The site on this DUF1905 domain-containing protein from Actinomycetota poses a problem of mixed chemistry. Tryptophan and phenylalanine rings lie among polar side chains, charged groups and backbone that can form hydrogen bonds, so a binder must cover a hydrophobic surface without leaving the polar groups beside it unpaired. The binder here is a nanobody, with residues numbered sequentially along each chain and not by an antibody scheme. All structures and binding outcomes described below are computed, and none has been measured.

Target sequence: MSAVYSFDSELWEWTSKTSWFFLDVPESDADDIEERFGRSAAGFGSVRVEVTIGSSTWQTSIFPSKEKETYVLPVKKAIRTAEQLVAGSVARVELTVIID

Starting nanobody sequence: QVQLVESGGGLVQAGGSLRLACIASGRIDESYTMAWFRQAPGKEREFVAAILQLLGLTYYGESVKGRFTISRDNAKNTVYLQMNRLKPEDTAVYFCAAVSMYGRVSGKEKDFAFWGQGTQVTVSS

A model of the two together, with the target as the first chain:
Amino acid sequence: MSAVYSFDSELWEWTSKTSWFFLDVPESDADDIEERFGRSAAGFGSVRVEVTIGSSTWQTSIFPSKEKETYVLPVKKAIRTAEQLVAGSVARVELTVIID
Amino acid sequence: QVQLVESGGGLVQAGGSLRLACIASGRIDESYTMAWFRQAPGKEREFVAAILQLLGLTYYGESVKGRFTISRDNAKNTVYLQMNRLKPEDTAVYFCAAVSMYGRVSGKEKDFAFWGQGTQVTVSS
């Protein structure tokens, strides 16, 4: 049975050579994910997920972030364009952990 | 096509150090996870180290923890592997590999999309 998490999160921008965009997983959801799936997580502590925002559903990974003290979810440009998301946008996220 | 070019391999005495470099070109940018694998003769390719560049996350195989350090020079689009306290069992061809952070990201060989040609490291006793 897959674990499903639903939450609102504000898209934030991180700039290096170019701009990258992330959503934070709320700490309570991240703690639950870590406890239930952390030992079987893919390399680098990542957790494979299926994400739905608006009409978009895709597969990606969430990554632990020491700075944010939670998992962060990278949001590629195709999704941001389709869902009209910019930094500061609040997205309703449906996140399903994928168990291989 | 994307290219990963390794350099810095060679012959070194046990206890010595080497620094490998992997120069990336094409569409491989800071959003890629970069990794080193190695293969000794007659053995399977073994995960050595990886860096998820954008988030600064590093990971090491058990046999190299505490001795090897992976790092990146963003200005040169280059990833380094500093290998200290080398042992004869570190002798292998070392390969650079890359995969997008948006794809499946793991320490498993099969999940890496791009590979270099390898550089030989030989550690004499």

In the starting model, the binder's CDR1 meets the target around Ser16, Lys17 and Trp20, while its CDR2 leucines lie against the target's Trp14, Phe22, Phe63 and Pro64. Framework, CDR2 and CDR3 residues share the target's Phe44, and CDR3 also reaches its Arg48, Pro74, Lys76 and Asp100. Each step introduces a pair of mutations into the working design, the best sequence so far, and is judged against it.

The first step combines E30A and R104K. In CDR1, Glu30 hydrogen-bonds to the target's Ser16, Trp20 and Lys17 backbone, while Arg104 in CDR3 forms a salt bridge with the target's Asp100, close to its Arg48. With these mutations, the binder is predicted to bind less tightly, and both are discarded. Lys104 keeps the salt bridge, but Ala30 makes no steady contact and the pose shifts. The missing carboxylate is the likelier cause, although the pairing prevents a firm assignment.

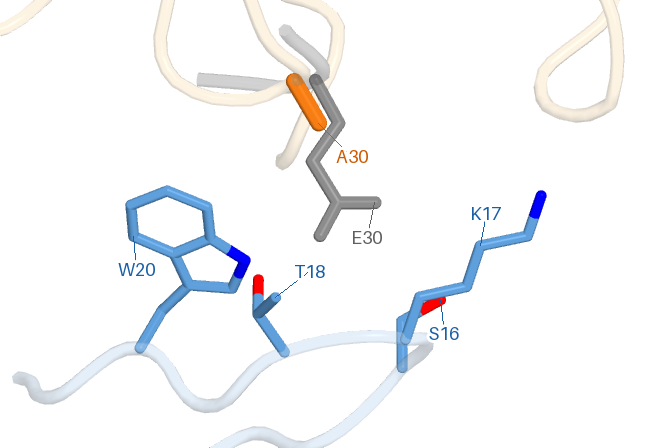
E30A near the target's Ser16, Lys17, Thr18 and Trp20, with the old side chain gray, the new one orange and target residues blue. These views use one predicted model apiece and draw its polar contacts as dashes; only those that persist from model to model count as bonds in the text.

Next come V105G and K110G, both in CDR3. Val105 rests on the target's Phe44 and Phe63 and makes a backbone hydrogen bond to Ser46; Lys110 has no steady partner. Under this pair, the predicted affinity moves upward, and both mutations enter the working design. Gly105 bonds through its backbone to the target's Ser61, while Gly110 still makes no steady contact. In CDR2, Leu54 gains a backbone bond to the target's Trp14, and Leu55 reaches Trp12. Removing side chains may let CDR3 settle closer and reseat the neighboring loop.

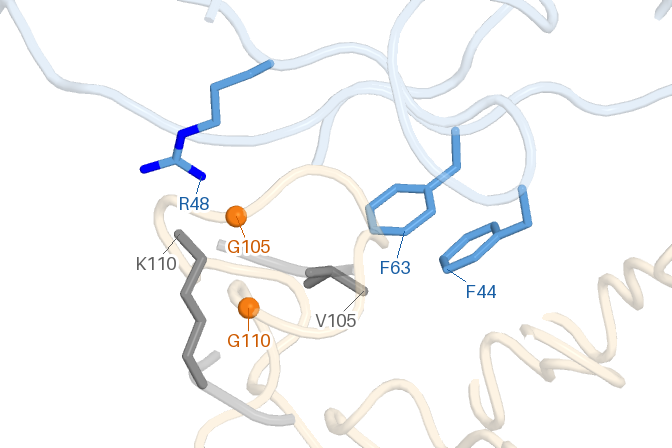
V105G and K110G, with the target's Phe44, Arg48 and Phe63.

E30P and G105R then replace the glutamate bonded to the target's Ser16 and Trp20, and the glycine bonded to its Ser61. The computed verdict on binding is strongly unfavorable, so the working design stands. No reliable complex emerges from which to read contacts. Proline cannot reproduce the carboxylate's hydrogen bonds, and arginine may crowd a close backbone approach.

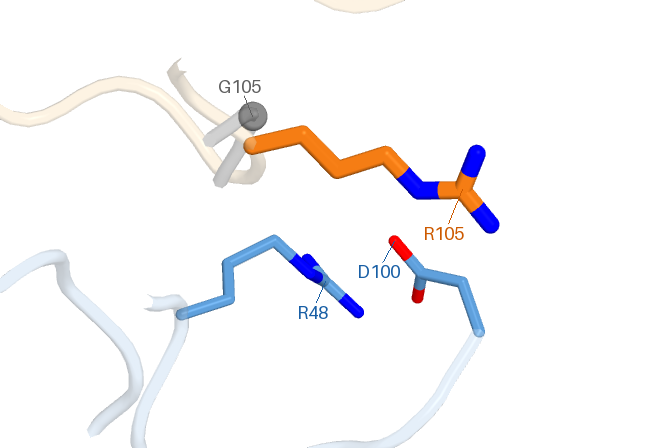
G105R, with the target's Arg48 and Asp100.

The following step pairs L57P with Y102W. Leu57 in CDR2 touches the target's Ser65, and Tyr102 in CDR3 lies against its Trp20, Pro74 and Lys76. With this pair, the modelled binder appears to bind far less tightly, and neither mutation is kept. The model cannot place the nanobody with confidence. Proline could distort CDR2, or the larger indole could fit the tyrosine's site poorly.

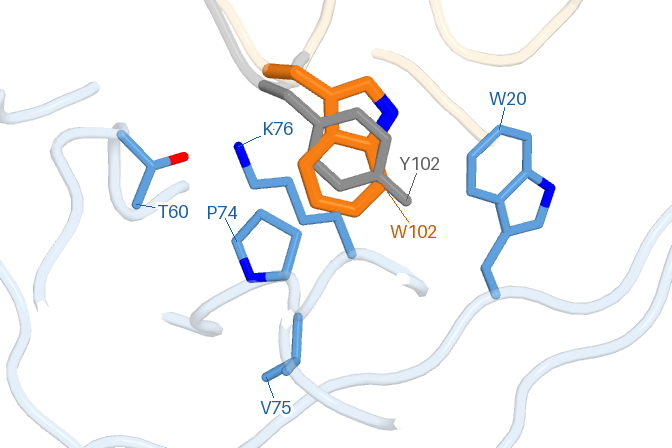
Y102W among the target's Trp20, Thr60, Pro74, Val75 and Lys76.

S31R and G107W enlarge two small residues: Ser31 in CDR1, which contacts the target's Trp20, and Gly107 in CDR3, which only grazes its Gly43, Phe44 and Ser46. The predicted affinity moves sharply downward, and the pair is dropped. The binding arrangement becomes uncertain, so any explanation is tentative, but a glycine with little contact may still lack room for a side chain.

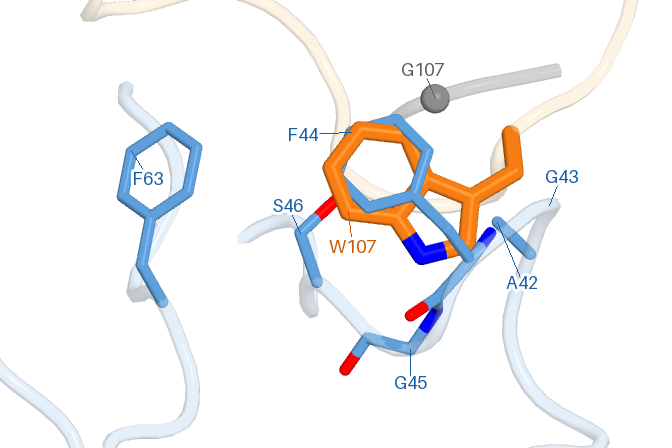
G107W beside the target's loop from Ala42 to Ser46 and its Phe63, with the variant laid onto the earlier design's pose.

E30Q and G107N put amides in place of the glutamate that bonds to the target's Ser16 and Trp20, and the glycine skirting its Phe44 loop. Here the predicted verdict is strongly unfavorable, leaving the working design unchanged. There is no dependable pose to inspect. Glutamine preserves glutamate's length but not its charge, so the charge may matter, though the loss of Gly107 could equally be responsible.

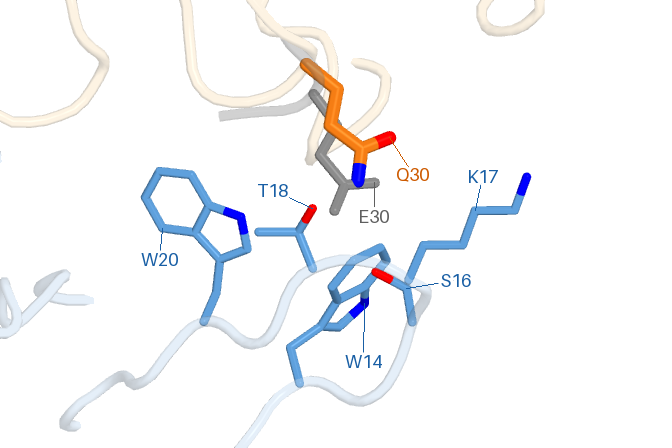
E30Q, with the target's Trp14, Ser16, Lys17, Thr18 and Trp20.

Y102F and G103P alter adjacent CDR3 residues. Tyr102 contacts the target's Trp20, Pro74 and Lys76, and Gly103 brushes its Thr60 and Ser61. With both mutations, the binder is expected to bind much more weakly, and they are set aside. The prediction settles on no convincing complex. Proline removes a backbone NH and restricts the loop, but the missing tyrosine hydroxyl cannot be excluded as a cause.

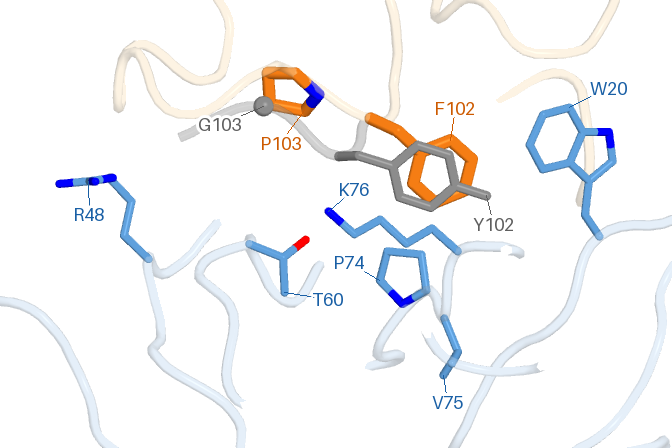
Y102F and G103P, with the target's Trp20, Arg48, Thr60, Pro74 and Lys76.

In the next step, L55V shortens the CDR2 leucine that lies against the target's Trp12, Trp14 and Phe22, while G107M lengthens the residue beside its Phe44 loop. The computed affinity falls steeply, and neither is retained. No trustworthy pose is obtained. Valine may fail to span the aromatic cluster, and methionine may obstruct the approach of CDR3.

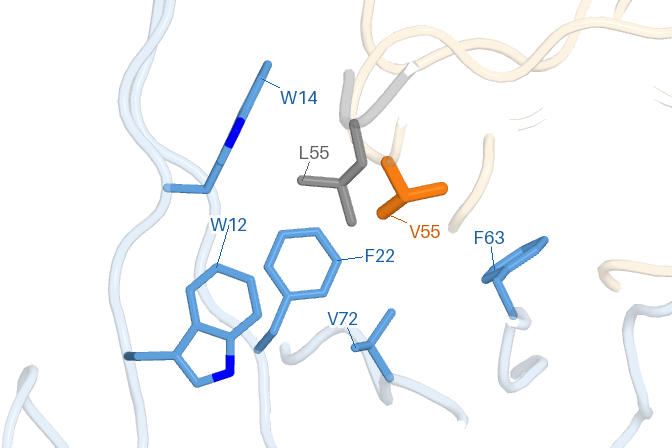
L55V, with the target's Trp12, Trp14, Phe22, Phe63 and Val72.

L55I and G105L change the same leucine on the target's aromatic cluster, together with the glycine bonded to its Ser61. The predicted verdict on binding is strongly unfavorable, and the working design is unaltered. Ile55 holds the target's Phe22 but loses both tryptophans. Leu105 contacts its Phe44 and Phe63, as the original valine did, and the Ser61 bond disappears, along with the bond from the binder's Leu54 to Trp14. This partial return to the starting arrangement suggests that hydrophobic bulk at 105 displaces more useful interactions, although isoleucine's different branching may contribute.

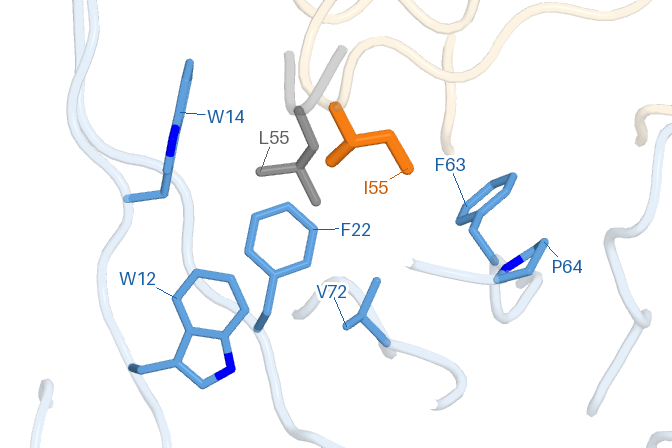
L55I, with the target's Trp12, Trp14, Phe22, Phe63, Pro64 and Val72.

A50D and M101W address two hydrophobic contacts. Ala50 in CDR2 touches the target's Phe44, and Met101 in CDR3 sits among its Trp20, Phe22, Phe63 and Pro74. With this pair, binding is predicted to be far weaker, and both are rejected. The new residues keep the same partners, but the pose shifts: the binder's Phe47 leaves Phe44, and its Leu55 leaves Trp12. Burying a carboxylate against a phenyl ring is probably costly, and a rigid indole may not adapt to the pocket as methionine does.

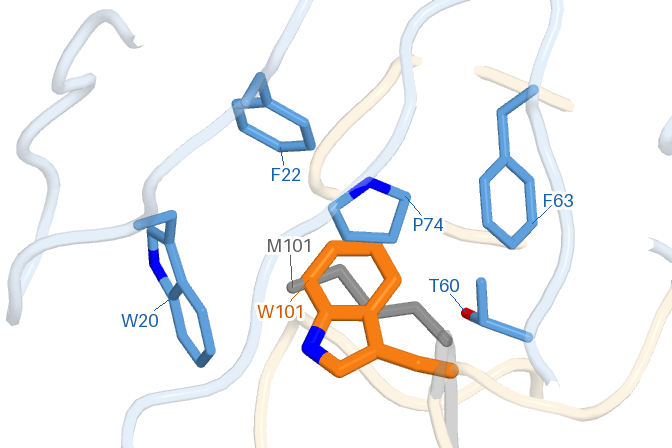
M101W among the target's Trp20, Phe22, Thr60, Phe63 and Pro74.

L52F and Y102K follow, replacing a CDR2 leucine on the target's Phe63 and the tyrosine on its Trp20, Pro74 and Lys76. Under these mutations, the modelled affinity moves far downward, so neither is carried on. Phe52 adds contact with the target's Phe22, but the binder's Met101 loses Phe63, and Lys102 finds no steady partner. Lysine gives up the ring's packing surface and brings a positive charge toward the target's Lys76, which plausibly accounts for part of the loss.

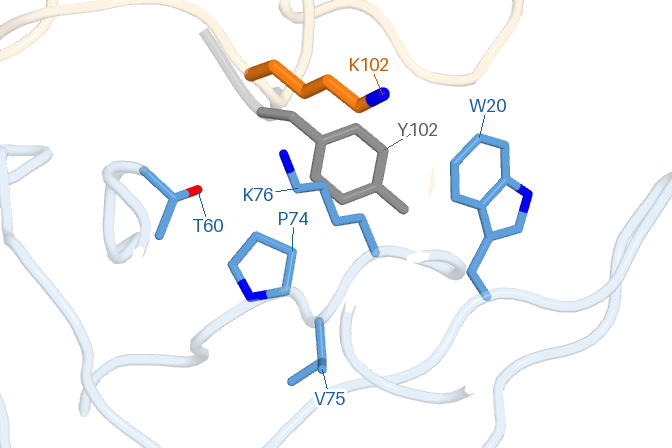
Y102K, with the target's Trp20, Thr60, Pro74, Val75 and Lys76.

M101Y and G105D alter the methionine in the target's aromatic pocket and the glycine bonded to its Ser61. The computed verdict is strongly unfavorable, and the working design remains. The complex is too uncertain to interpret. Either mutation is a plausible cause, since a ring at 101 and a side chain at 105 have each accompanied earlier predicted losses.

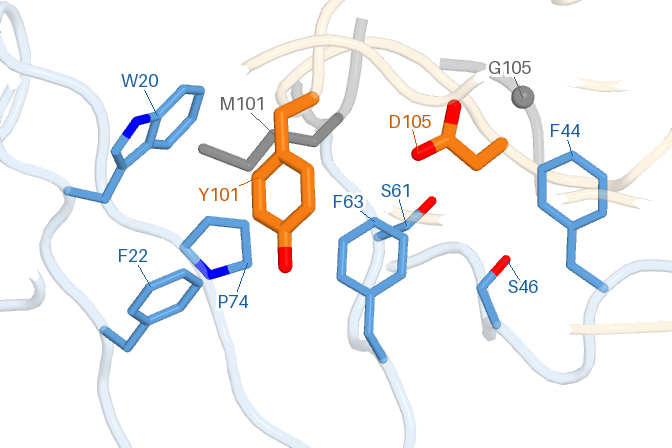
M101Y and G105D, with the target's Trp20, Phe22, Phe44, Ser61, Phe63 and Pro74.

Y59T is then combined with G103D. Tyr59 in CDR2 lies on the target's Phe44 and Pro64 and hydrogen-bonds to the Pro64 backbone, while Gly103 lightly touches Thr60 and Ser61. With these mutations, the binder is predicted to bind about as tightly as before, and they are not adopted. Thr59 keeps contact with the target's Phe44 and bonds to the Gly43 backbone instead; Asp103 only grazes Thr60. One hydroxyl interaction may be substituting for another, with gains and losses elsewhere roughly balancing.

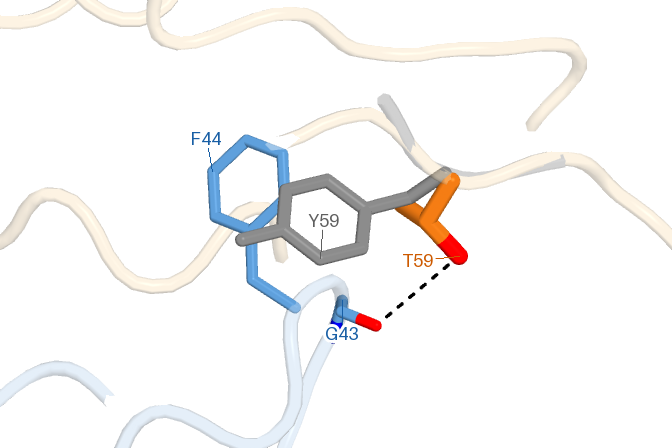
Y59T near the target's Gly43 and Phe44, with the old binder laid onto the new pose.

Y59F removes the hydroxyl that bonds to the target's Pro64 backbone, and the accompanying F112D replaces a CDR3 ring resting on its Phe44. The predicted affinity moves downward, and the pair is discarded. Phe59 still lies on the target's Phe44 and Pro64 but makes no hydrogen bond, Asp112 has no steady contact, and the binder's Leu55 loses Trp12 and Trp14. Both the lost bond and the lost aromatic contact could contribute.

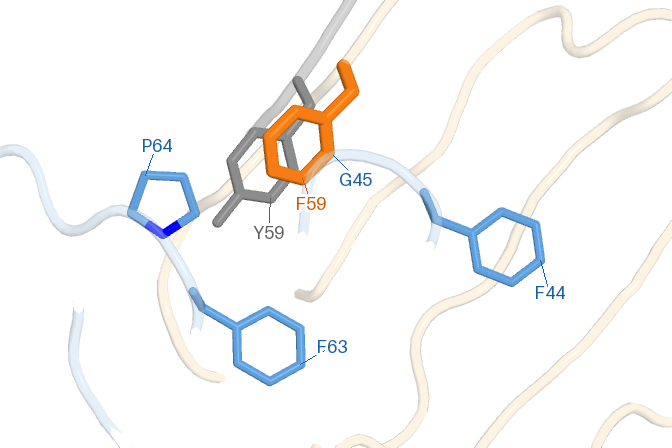
Y59F, with the target's Phe44, Gly45, Phe63 and Pro64.

T33I and G103A come next. Thr33 in CDR1 touches the target's Phe44, and Gly103 has only glancing contact with its Thr60 and Ser61. The computed verdict on binding is favorable, and both mutations join the working design. Ile33 spans the target's Phe44 and Phe63, Ala103 makes a backbone hydrogen bond to Ser61, and the binder's Asp111 gains a salt bridge with the target's Arg48. Isoleucine probably suits the two rings better than polar threonine, while alanine may steady the loop and, unlike proline, keeps its backbone NH.

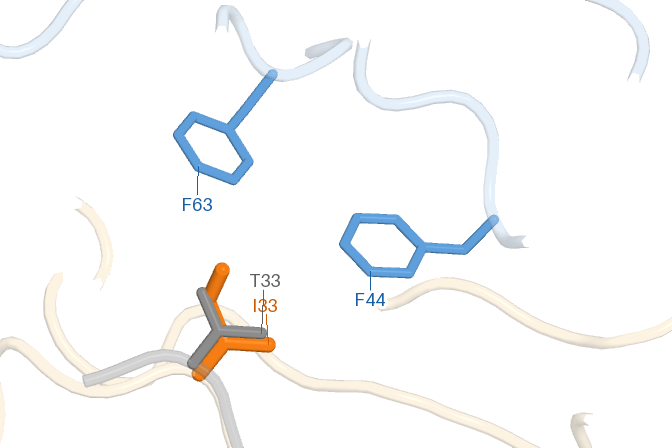
T33I, with the target's Phe44 and Phe63.

Y102R and S106I are tested on this new background. Tyr102 contacts the target's Trp20, Pro74 and Lys76, and Ser106 in CDR3 touches its Phe44 and hydrogen-bonds to Ser46. With this pair, the modelled binder appears to bind less tightly, so neither is kept. Ile106 contacts the target's Phe44 and Phe63 and makes backbone bonds to Ser46 and Ser61, but Arg102 retains only Trp20. The binder's Ala103 loses its Ser61 bond and Arg104 its salt bridge. As with lysine, a cation at 102 seems poorly suited to the surface beside the target's Lys76.

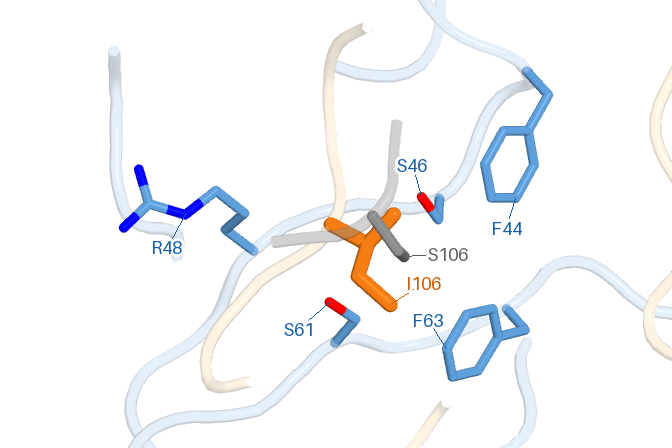
S106I, with the target's Phe44, Ser46, Arg48, Ser61 and Phe63.

L54A and K108G both remove bulk. Leu54 lies on the target's Trp14, Trp20 and Phe22 and bonds through its backbone to Trp14, while Lys108 in CDR3 sits near the target's positively charged Arg48. Under these mutations, the predicted affinity rises, and both are carried forward. Ala54 preserves the backbone bond and the Trp20 contact, and Gly108 just brushes the target's Ala42 and Gly43. Relief of charge repulsion is a reasonable explanation, and the leucine's extra packing appears dispensable, though the two effects are not separated.

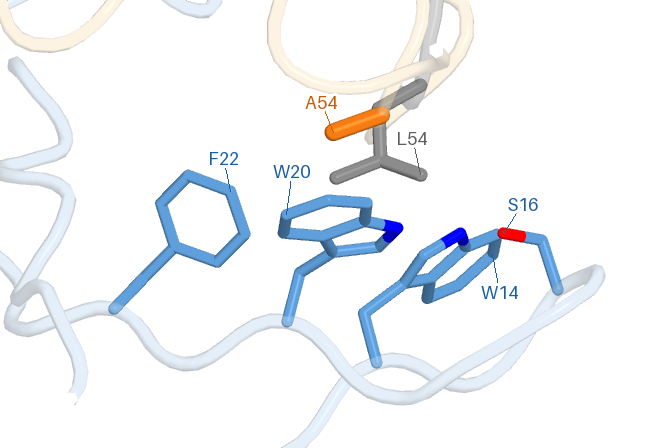
L54A, with the target's Trp14, Ser16, Trp20 and Phe22.

R104L and G107H return to CDR3. Arg104, although near the target's Arg48, forms a salt bridge with Asp100, hydrogen-bonds to Gln59 and lies along Thr60; Gly107 now bonds through its backbone to the target's Ser46. The predicted verdict is unfavorable, and the working design holds. Leu104 gains the target's Phe63 and a backbone bond to Ser61, but His107 has no steady contact, and the salt bridge from the binder's Asp111 to Arg48 also disappears. The new packing apparently cannot repay the lost polar interactions.

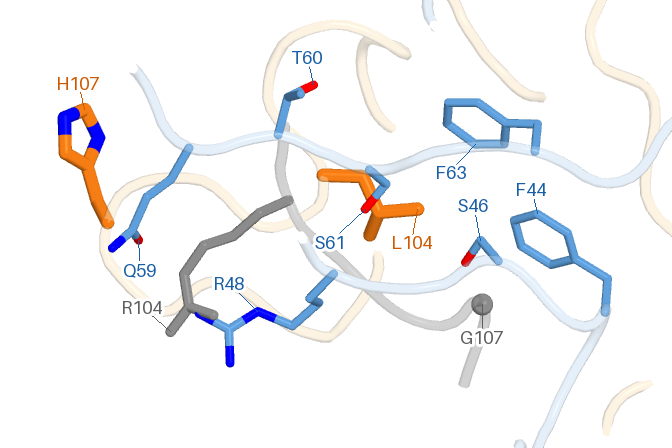
R104L and G107H, with the target's Phe44, Ser46, Arg48, Gln59, Thr60, Ser61 and Phe63.

Y59F and Y102F each remove a tyrosine hydroxyl. Tyr59 lies on the target's Phe44 and Pro64 and bonds to the Pro64 backbone, while Tyr102 contacts its Pro74 and Lys76 and makes a backbone bond to Thr60. With both mutations, the binder is predicted to bind far less tightly, and they are rejected. The rings keep their packing partners and Phe102 adds the target's Trp20, yet both hydrogen bonds vanish, as does the salt bridge from the binder's Arg104 to Asp100. At least one hydroxyl therefore seems important, perhaps partly for positioning its loop, although the contacts do not fully explain so large a loss.

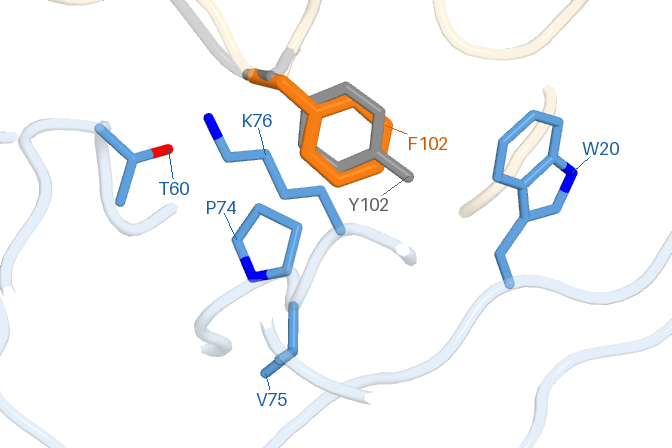
Y102F, with the target's Trp20, Thr60, Pro74, Val75 and Lys76.

The best design overall carries T33I, L54A, G103A, V105G, K108G and K110G. It is predicted to bind far better than the starting nanobody, and its interface is modelled with confidence.

Final nanobody sequence: QVQLVESGGGLVQAGGSLRLACIASGRIDESYIMAWFRQAPGKEREFVAAILQALGLTYYGESVKGRFTISRDNAKNTVYLQMNRLKPEDTAVYFCAAVSMYARGSGGEGDFAFWGQGTQVTVSS

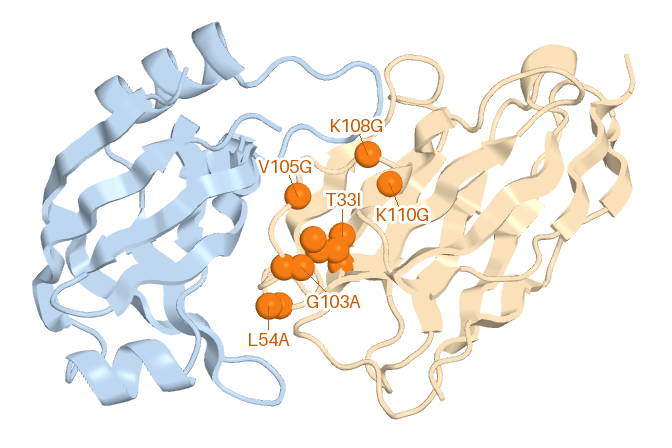
The whole final complex, with the target pale blue, the binder pale orange and the side chains that differ from the start shown as orange spheres.

Because every step changes two residues, the preferences at individual positions remain inferences. The predictions favor covering the target's aromatic rings with well-fitted hydrophobic side chains: Ile33 across Phe44 and Phe63, Leu55 against Trp12, Trp14 and Phe22, and flexible Met101 among Trp20, Phe22, Phe63 and Pro74. The binder's Phe47, Ala50 and Phe112 complete the cover of Phe44, Leu52 rests on Phe63, and alanine suffices at 54.

Around this core, they favor polar groups with defined partners on the target: Glu30 for Ser16 and Trp20, a hydroxyl at 59 for nearby backbone, Arg104 for Asp100 and Gln59, and Asp111 for Arg48. Tyrosine is preferred at 102, against the target's Pro74 and Lys76. Small CDR3 residues, notably Ala103, Gly105 and Gly107, let the binder's backbone bond to the target's Ser46 and Ser61. The predictions argue against side chains at 105 and 107, rings at 101, β-branching at 55, prolines in the contacting loops, carboxylates directed at the target's Phe44, and unpaired positive charge near its Arg48 or Lys76.